# Designing a minibinder against a peroxiredoxin-like protein

The target was a peroxiredoxin-like protein.

Target sequence: MSLLESEKIPLGSLLPDFRLTDPNGKTYSSDQISGSTGLLLIVTCNHCPYAQAIWPRLIRFAGEILSLGVRTVAINPNIHPDYPDDSPEMMLVKIKEWKISFPYLVDETQEVSKKLKAMCTPDIYLYDGEQRLYYHGRMDDNWKNEKQVSRKELEYAVHQLVKGNPAPINQMPSMGCSIKWKE

Starting minibinder: DLEDRYRSPEYRRLRDRYWRDEMQEMEEDLEELEDSNGDGDDERIQRFREQFEDFKEYFEDYMRNN

This is the structural model for those sequences.
């Protein structure tokens, strides 16, 4: 199905090991990517309307939580000839146009996205300071219109993580375009 | 030059067609899910329907403003 929701994954699961490059060829590794408090990881891409709608919010939020010790990384698994908007070259354009200040990495083999059990774009993961899954779900309750958001699940989860509280019990799934898996 | 190509009317039209194709596929898949009378998850199926209808609205607004 071309519209999917994120999969339920046990909280406390470890961040998969990875070594990925951005579209400029700079390498980032999982053992050095996290902040002291945590890591926000987003499986996303350029073409998906759900991902496009939240990119501005995501960029602003990533800047805000950096001061809380939470770093951000985005991973694009949709490197596929049928989706030219998602190519590494177009990722460079997006990074410049949107002034993306965090790594936006190419998962060309899709192995990292498979280890994450990613289903859709966006698929959003918050890891704690020990790289254990703390929150896996939607950013908020209105992807289409930020002005009509009434529940900010991701922001709440980050604030709970910073306070050292247990992970939130209610984790509403993200929904978006299916990842374009290669055969 | 990649920026010039990315903003060209031709590139934008290809992307718009891609979204229309995606939307058509989603609608077909969702109608099949709804017609199958899949076990007991009417609330989950309704969430998918709402997400898709929001995409239709989002796309229509995008087309009016671009």

All structures and binding effects described here were computed, and none was tested by experiment.

## The rim and the target's N-terminus

Trial 1 combined p.Arg7Glu, p.Arg15Ser and p.Glu57Ile, one in each binder helix, and came out far behind the starting design in the prediction. Binder Arg15 and Glu57 had formed salt bridges with target Asp85 and Lys144, respectively, while Arg7 had only grazed target Glu97. The mutant could not be placed reliably, perhaps because it had lost charge complementarity.

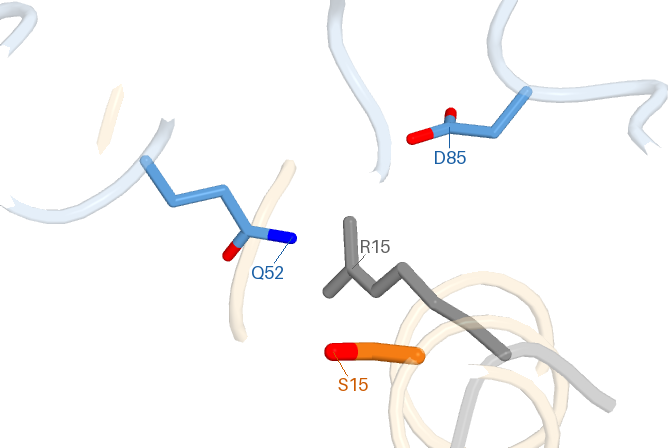
The p.Arg15Ser site, with the old side chain gray, the new one orange, and target Gln52 and Asp85 blue. Only one of the repeated predictions is pictured each time, with dashes for its possible hydrogen bonds; only those that persist from model to model count as bonds in the text.

Trial 2, p.Glu25Ile in helix 2 with p.Gln51His in helix 3, also fell far behind. Binder Gln51 had nestled among target Leu3, Tyr50, Trp143 and Met175, hydrogen-bonding to Trp143 and the Met175 backbone. Histidine kept only the Met175 packing and a bond from its own backbone to Tyr50, suggesting that a rigid ring fitted poorly. Binder residue 25 still lay against target Ser2, but could have shared the blame.

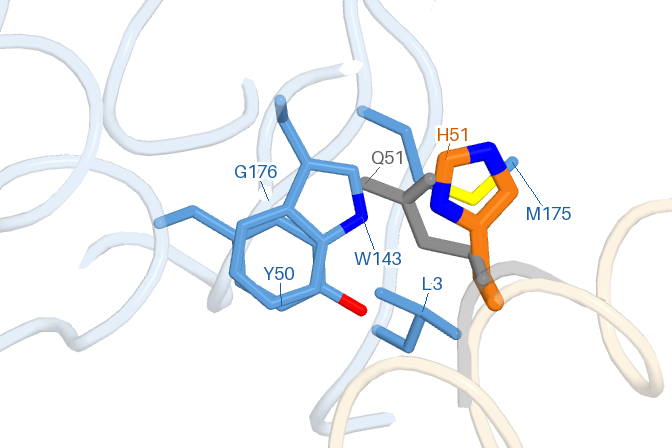
The p.Gln51His mutation among target Leu3, Tyr50, Trp143 and Met175.

In trial 3, p.Glu3Asp and p.Tyr6Asp in helix 1, with p.Arg44Ser in helix 3, put the design far behind in the prediction. The binder gave up Tyr6, which had rested on target Val93, and Arg44, which had paired with target Glu5; its Glu3 had been marginal. No dependable binding mode emerged, plausibly because aspartate is a poor neighbor for valine and serine cannot form a salt bridge.

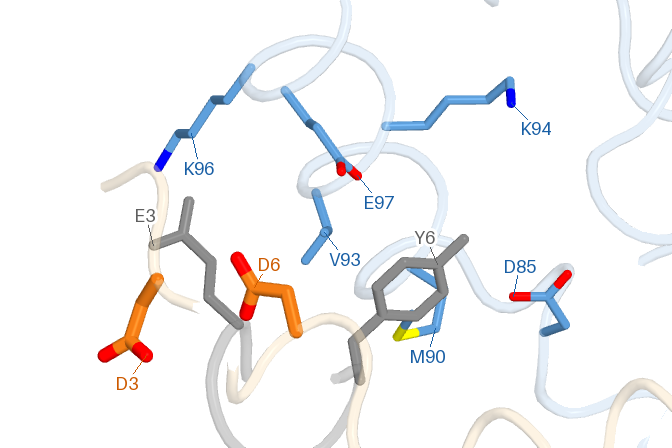
The p.Tyr6Asp and p.Glu3Asp mutations, with target Met90, Val93, Lys94 and Lys96.

Trial 4 changed both ends of helix 2 with p.Tyr11Arg and p.Asp29Leu, and came out behind. Binder Arg11 replaced the tyrosine's hydrogen bonds to target Asp85 with a salt bridge. Binder Leu29 kept contact with target Met1 and reached Leu3 and Leu4, but lacked the aspartate's hydrogen bonds to Ser2. The added packing may not have repaid the lost polar contacts.

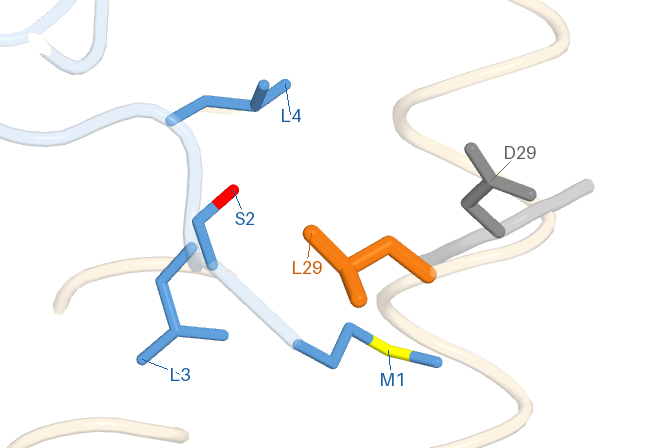
The p.Asp29Leu mutation beside target Met1, Ser2, Leu3 and Leu4.

With p.Tyr18Ile and p.Glu22Val in helix 2, plus p.Arg44Met, trial 5 landed far behind. Binder Tyr18 had leaned on target His47 and Tyr83, while binder Glu22 and Arg44 had bridged to target Lys180 and Glu5. The mutant's placement was too uncertain to interpret, though aliphatic side chains would be expected to reproduce neither the aromatic face nor the ion pairs. The starting design remained the parent sequence.

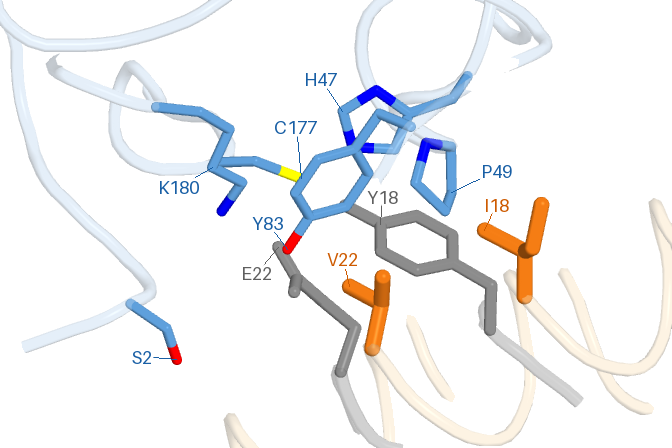
The p.Tyr18Ile and p.Glu22Val mutations, with target His47, Tyr83, Cys177 and Lys180.

## Around target Tyr50, Trp143 and Glu89

Trial 6 paired p.Met26Gln in helix 2 with p.Tyr58Trp in helix 3 and came out ahead in the prediction. Binder Gln26 stayed against target Ser2 and Leu3, left Cys177, and hydrogen-bonded to Tyr50. Binder Trp58 covered target Pro49, Ala53, Trp143 and Lys144 as tyrosine had, and also reached Gln52. Either the amide's new bond or the broader ring could have helped, and both mutations entered the parent sequence.

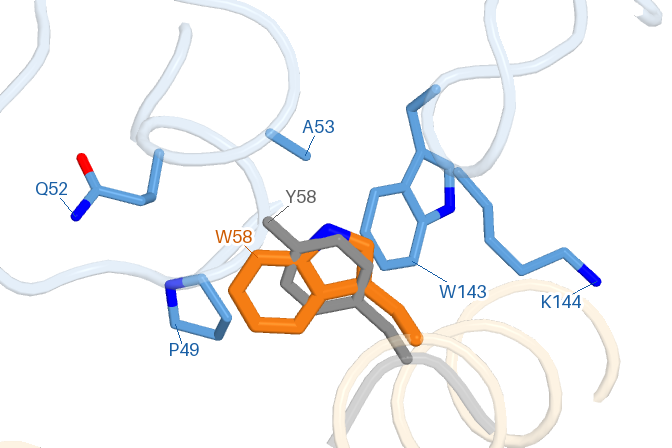
The p.Tyr58Trp mutation with target Pro49, Gln52, Ala53, Trp143 and Lys144.

Trial 7 brought p.Asp1Ser and p.Leu2Ala at the binder's N-terminus together with p.Asp54Gly in helix 3, and moved ahead. Binder residue 1 had no persistent contact either way. Binder Ala2 kept target Glu89 but released Val93, which binder Glu3 took up. Binder Gly54 gave up the aspartate's salt bridge to target Lys144 and most of its packing there and on Trp143. These contacts did not readily explain the gain, but all three mutations were kept.

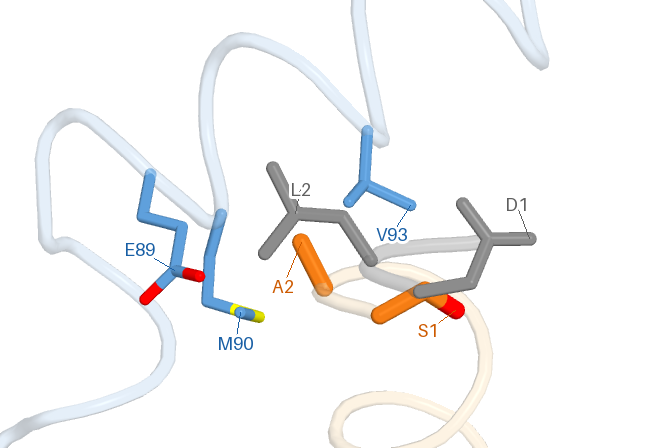
The p.Leu2Ala and p.Asp1Ser mutations, with target Glu89, Met90 and Val93.

For trial 8, p.Trp19Tyr in helix 2 joined p.Phe48His and p.Gln51Ala in helix 3, and the prediction put them ahead. Binder Tyr19 preserved a hydrogen bond to the target His47 backbone, added one to Gln52 and settled against Pro49. Binder His48 retained target Leu3, Glu5 and Met175 but lost Leu4. Binder Ala51 shed the glutamine's side-chain bonds while still touching target Met175. Those bonds thus seemed dispensable, so any penalty from histidine in trial 2 more likely reflected shape. All three mutations were carried forward.

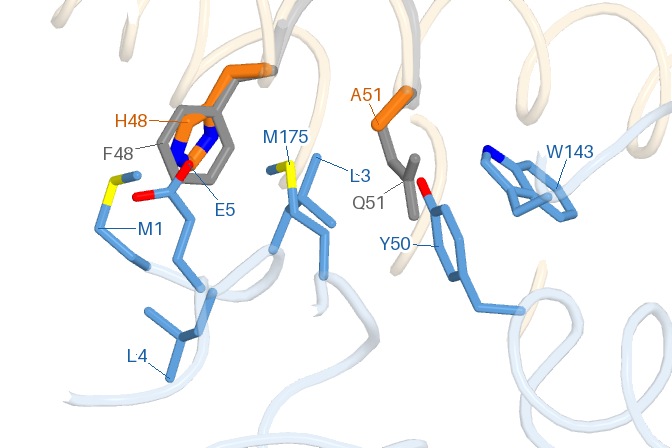
The p.Gln51Ala and p.Phe48His mutations, with target Leu3, Glu5, Trp143 and Met175.

## Target Ser2, Pro49 and their neighbors

Trial 9 introduced p.Asp29Ser, p.Phe59Val and p.Arg64Ala, and finished behind the parent sequence. Binder Asp29 had touched target Met1 and bonded to the Ser2 backbone, whereas the shorter serine only brushed Met1. Binder positions 59 and 64, in helix 3, made no lasting target contact before or after, though an effect on the fold could not be excluded.

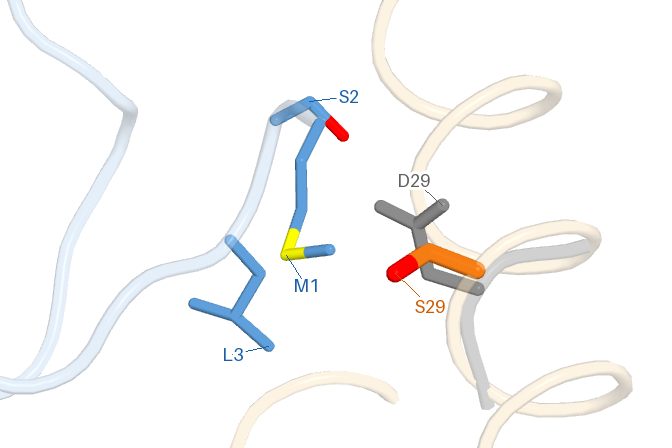
The p.Asp29Ser mutation with target Met1, Ser2 and Leu3.

The mutations of trial 10, p.Tyr19Gln, p.Glu22Phe and p.Trp58His, left the prediction about level. Binder Gln19 lost the bonds to target His47 and Gln52. Binder Phe22 traded a hydrogen bond to target Ser2 for packing across Met1, Ser2, Pro49 and Tyr50, while binder His58 kept a ring on target Pro49 and Lys144 and also met Trp143. Gains and losses may have canceled, and the parent sequence stood.

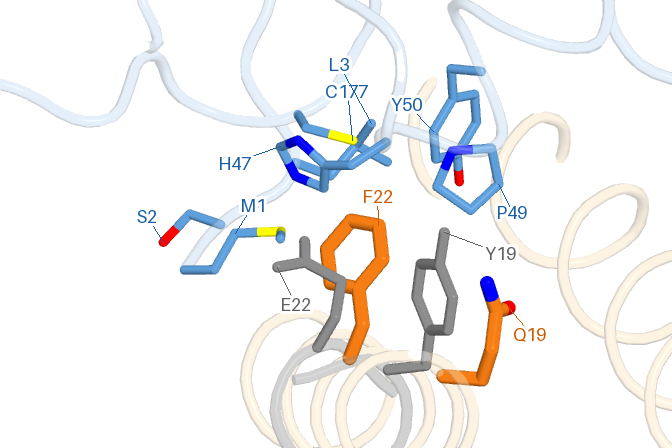
The p.Glu22Phe and p.Tyr19Gln mutations, with target Ser2, His47, Pro49, Tyr50 and Cys177.

Trial 11, comprising p.Glu22Tyr, p.Phe55Tyr and p.Trp58Met, came out behind. Binder Tyr22 spread onto target Pro49 and Tyr50 and bonded to the Ser2 backbone. In helix 3, Tyr55 still met target Pro49, Tyr50 and Trp143, and Met58 kept the tryptophan's partners. These contacts left the decline unexplained; a hydroxyl in a nonpolar spot at 55, or the missing ring at 58, might have been responsible.

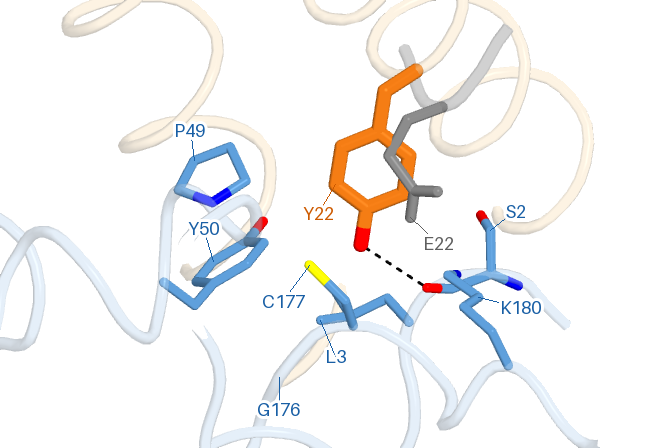
The p.Glu22Tyr mutation with target Ser2, Pro49, Tyr50 and Cys177.

Trial 12 placed p.His48Tyr, p.Gly54Glu and p.Trp58Asp along helix 3 and dropped far behind in the prediction. Binder Tyr48 added contacts with target Met1, Leu4 and the Glu5 backbone, and binder Glu54 engaged target Trp143 and Lys144, which glycine had hardly reached. Binder Asp58, however, all but lost target Pro49 and Lys144. Replacing a broad ring with a short carboxylate was a plausible cause, though not an isolated one.

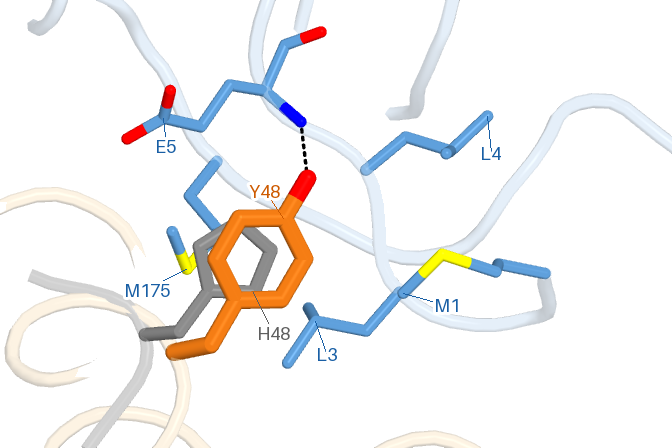
The p.His48Tyr mutation with target Met1, Leu3, Leu4, Glu5 and Met175.

Shortening two side chains through p.Glu22Ala and p.Glu57Asp left trial 13 roughly even with the parent sequence, and neither was kept. Binder Ala22 touched target Met1 instead of Ser2 and Cys177, and binder Asp57 nearly lost target Lys144. Binder Asp29 also let go of the target's N-terminus, but binder Glu25 took hold there, possibly compensating.

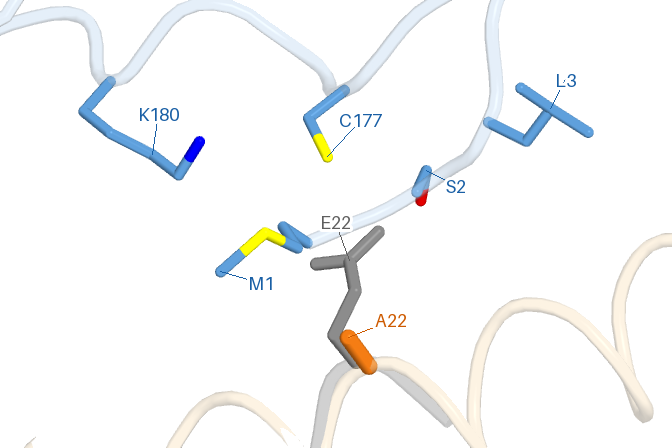
The p.Glu22Ala mutation with target Met1, Ser2, Cys177 and Lys180.

## The flanks at target Pro84 and Lys144

Trial 14 made p.Leu14Arg and p.Asp16Ile in helix 2 and p.Asp61Glu in helix 3, and came out ahead. Binder Arg14 lay on target Pro84 as leucine had, and binder residue 16 stayed off the interface. Binder Glu61, a methylene longer than aspartate, gained a salt bridge to target Lys144. That reach may have helped, as may new contacts from binder Tyr6 to target Val93 and Lys94. All three mutations joined the parent sequence.

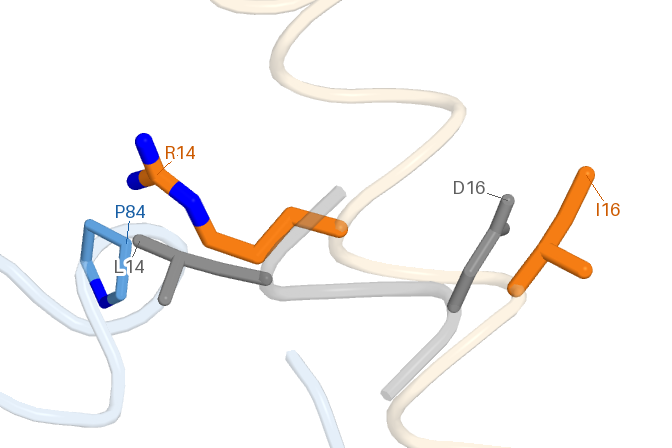
The p.Leu14Arg and p.Asp16Ile mutations, with target Pro84.

In trial 15, p.Glu25Arg and the reversion p.Trp58Tyr fell behind in the prediction. Binder Arg25 scarcely touched target Ser2, where glutamate had rested. Binder Tyr58 exchanged target Gln52 for Ala53, and binder Tyr19 lost its own bond to that glutamine. The result echoed trial 6 in suggesting a preference for tryptophan, although the charge reversal could also have contributed.

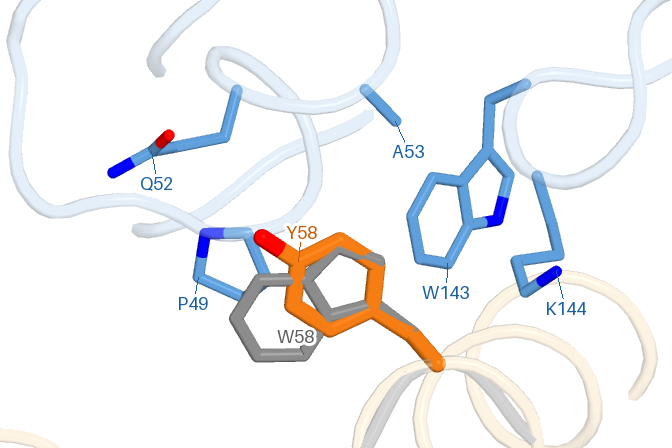
The p.Trp58Tyr mutation with target Pro49, Gln52, Ala53, Trp143 and Lys144.

## The interface as a whole

The best design was that of trial 14, which also carried the mutations of trials 6, 7 and 8. It came out far ahead of the start in the prediction, with a confidently modeled interface.

Final sequence: SAEDRYRSPEYRRRRIRYYRDEMQEQEEDLEELEDSNGDGDDERIQRHREAFEGFKEWFEEYMRNN

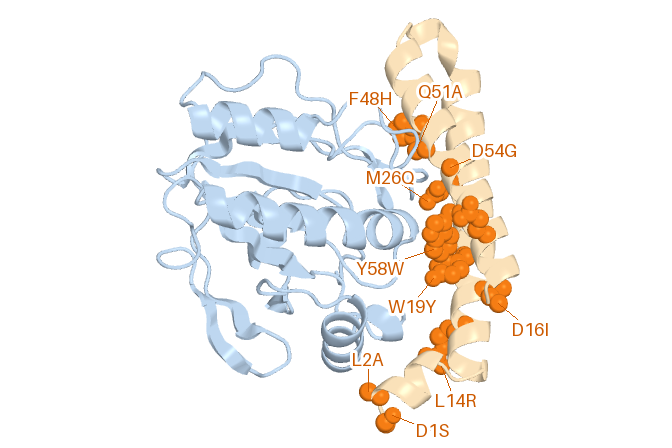
The final complex, with the target pale blue, the binder pale orange, and side chains that differ from the start as orange spheres.

Because every trial combined mutations, preferences at single positions remained inferences. At the center, the predictions favored aromatic cover for the target surface around Pro49, Tyr50 and Trp143, supplied by binder Phe55 and Trp58, with binder His48 and a small Ala51 against target Met175. On helix 2 they favored side chains that both packed and hydrogen-bonded: Tyr18 to target His47, Tyr19 to target Gln52, Gln26 to target Tyr50 and Asp29 to target Ser2.

Around the rim, the favored design kept binder Tyr6 on target Val93 and matched the target's charges, with binder Arg15 facing Asp85, Arg44 and Arg47 facing Glu5, and Glu61 facing Lys144. Binder position 22 appeared to tolerate alanine or phenylalanine, and position 54 did without a side chain. The predictions went against designs that removed the binder's arginines at 15 or 44, replaced its Tyr6, Tyr18, Glu25 or Asp29, put histidine at 51, or took the ring from 58. Extra contacts alone were no assurance of better predicted binding.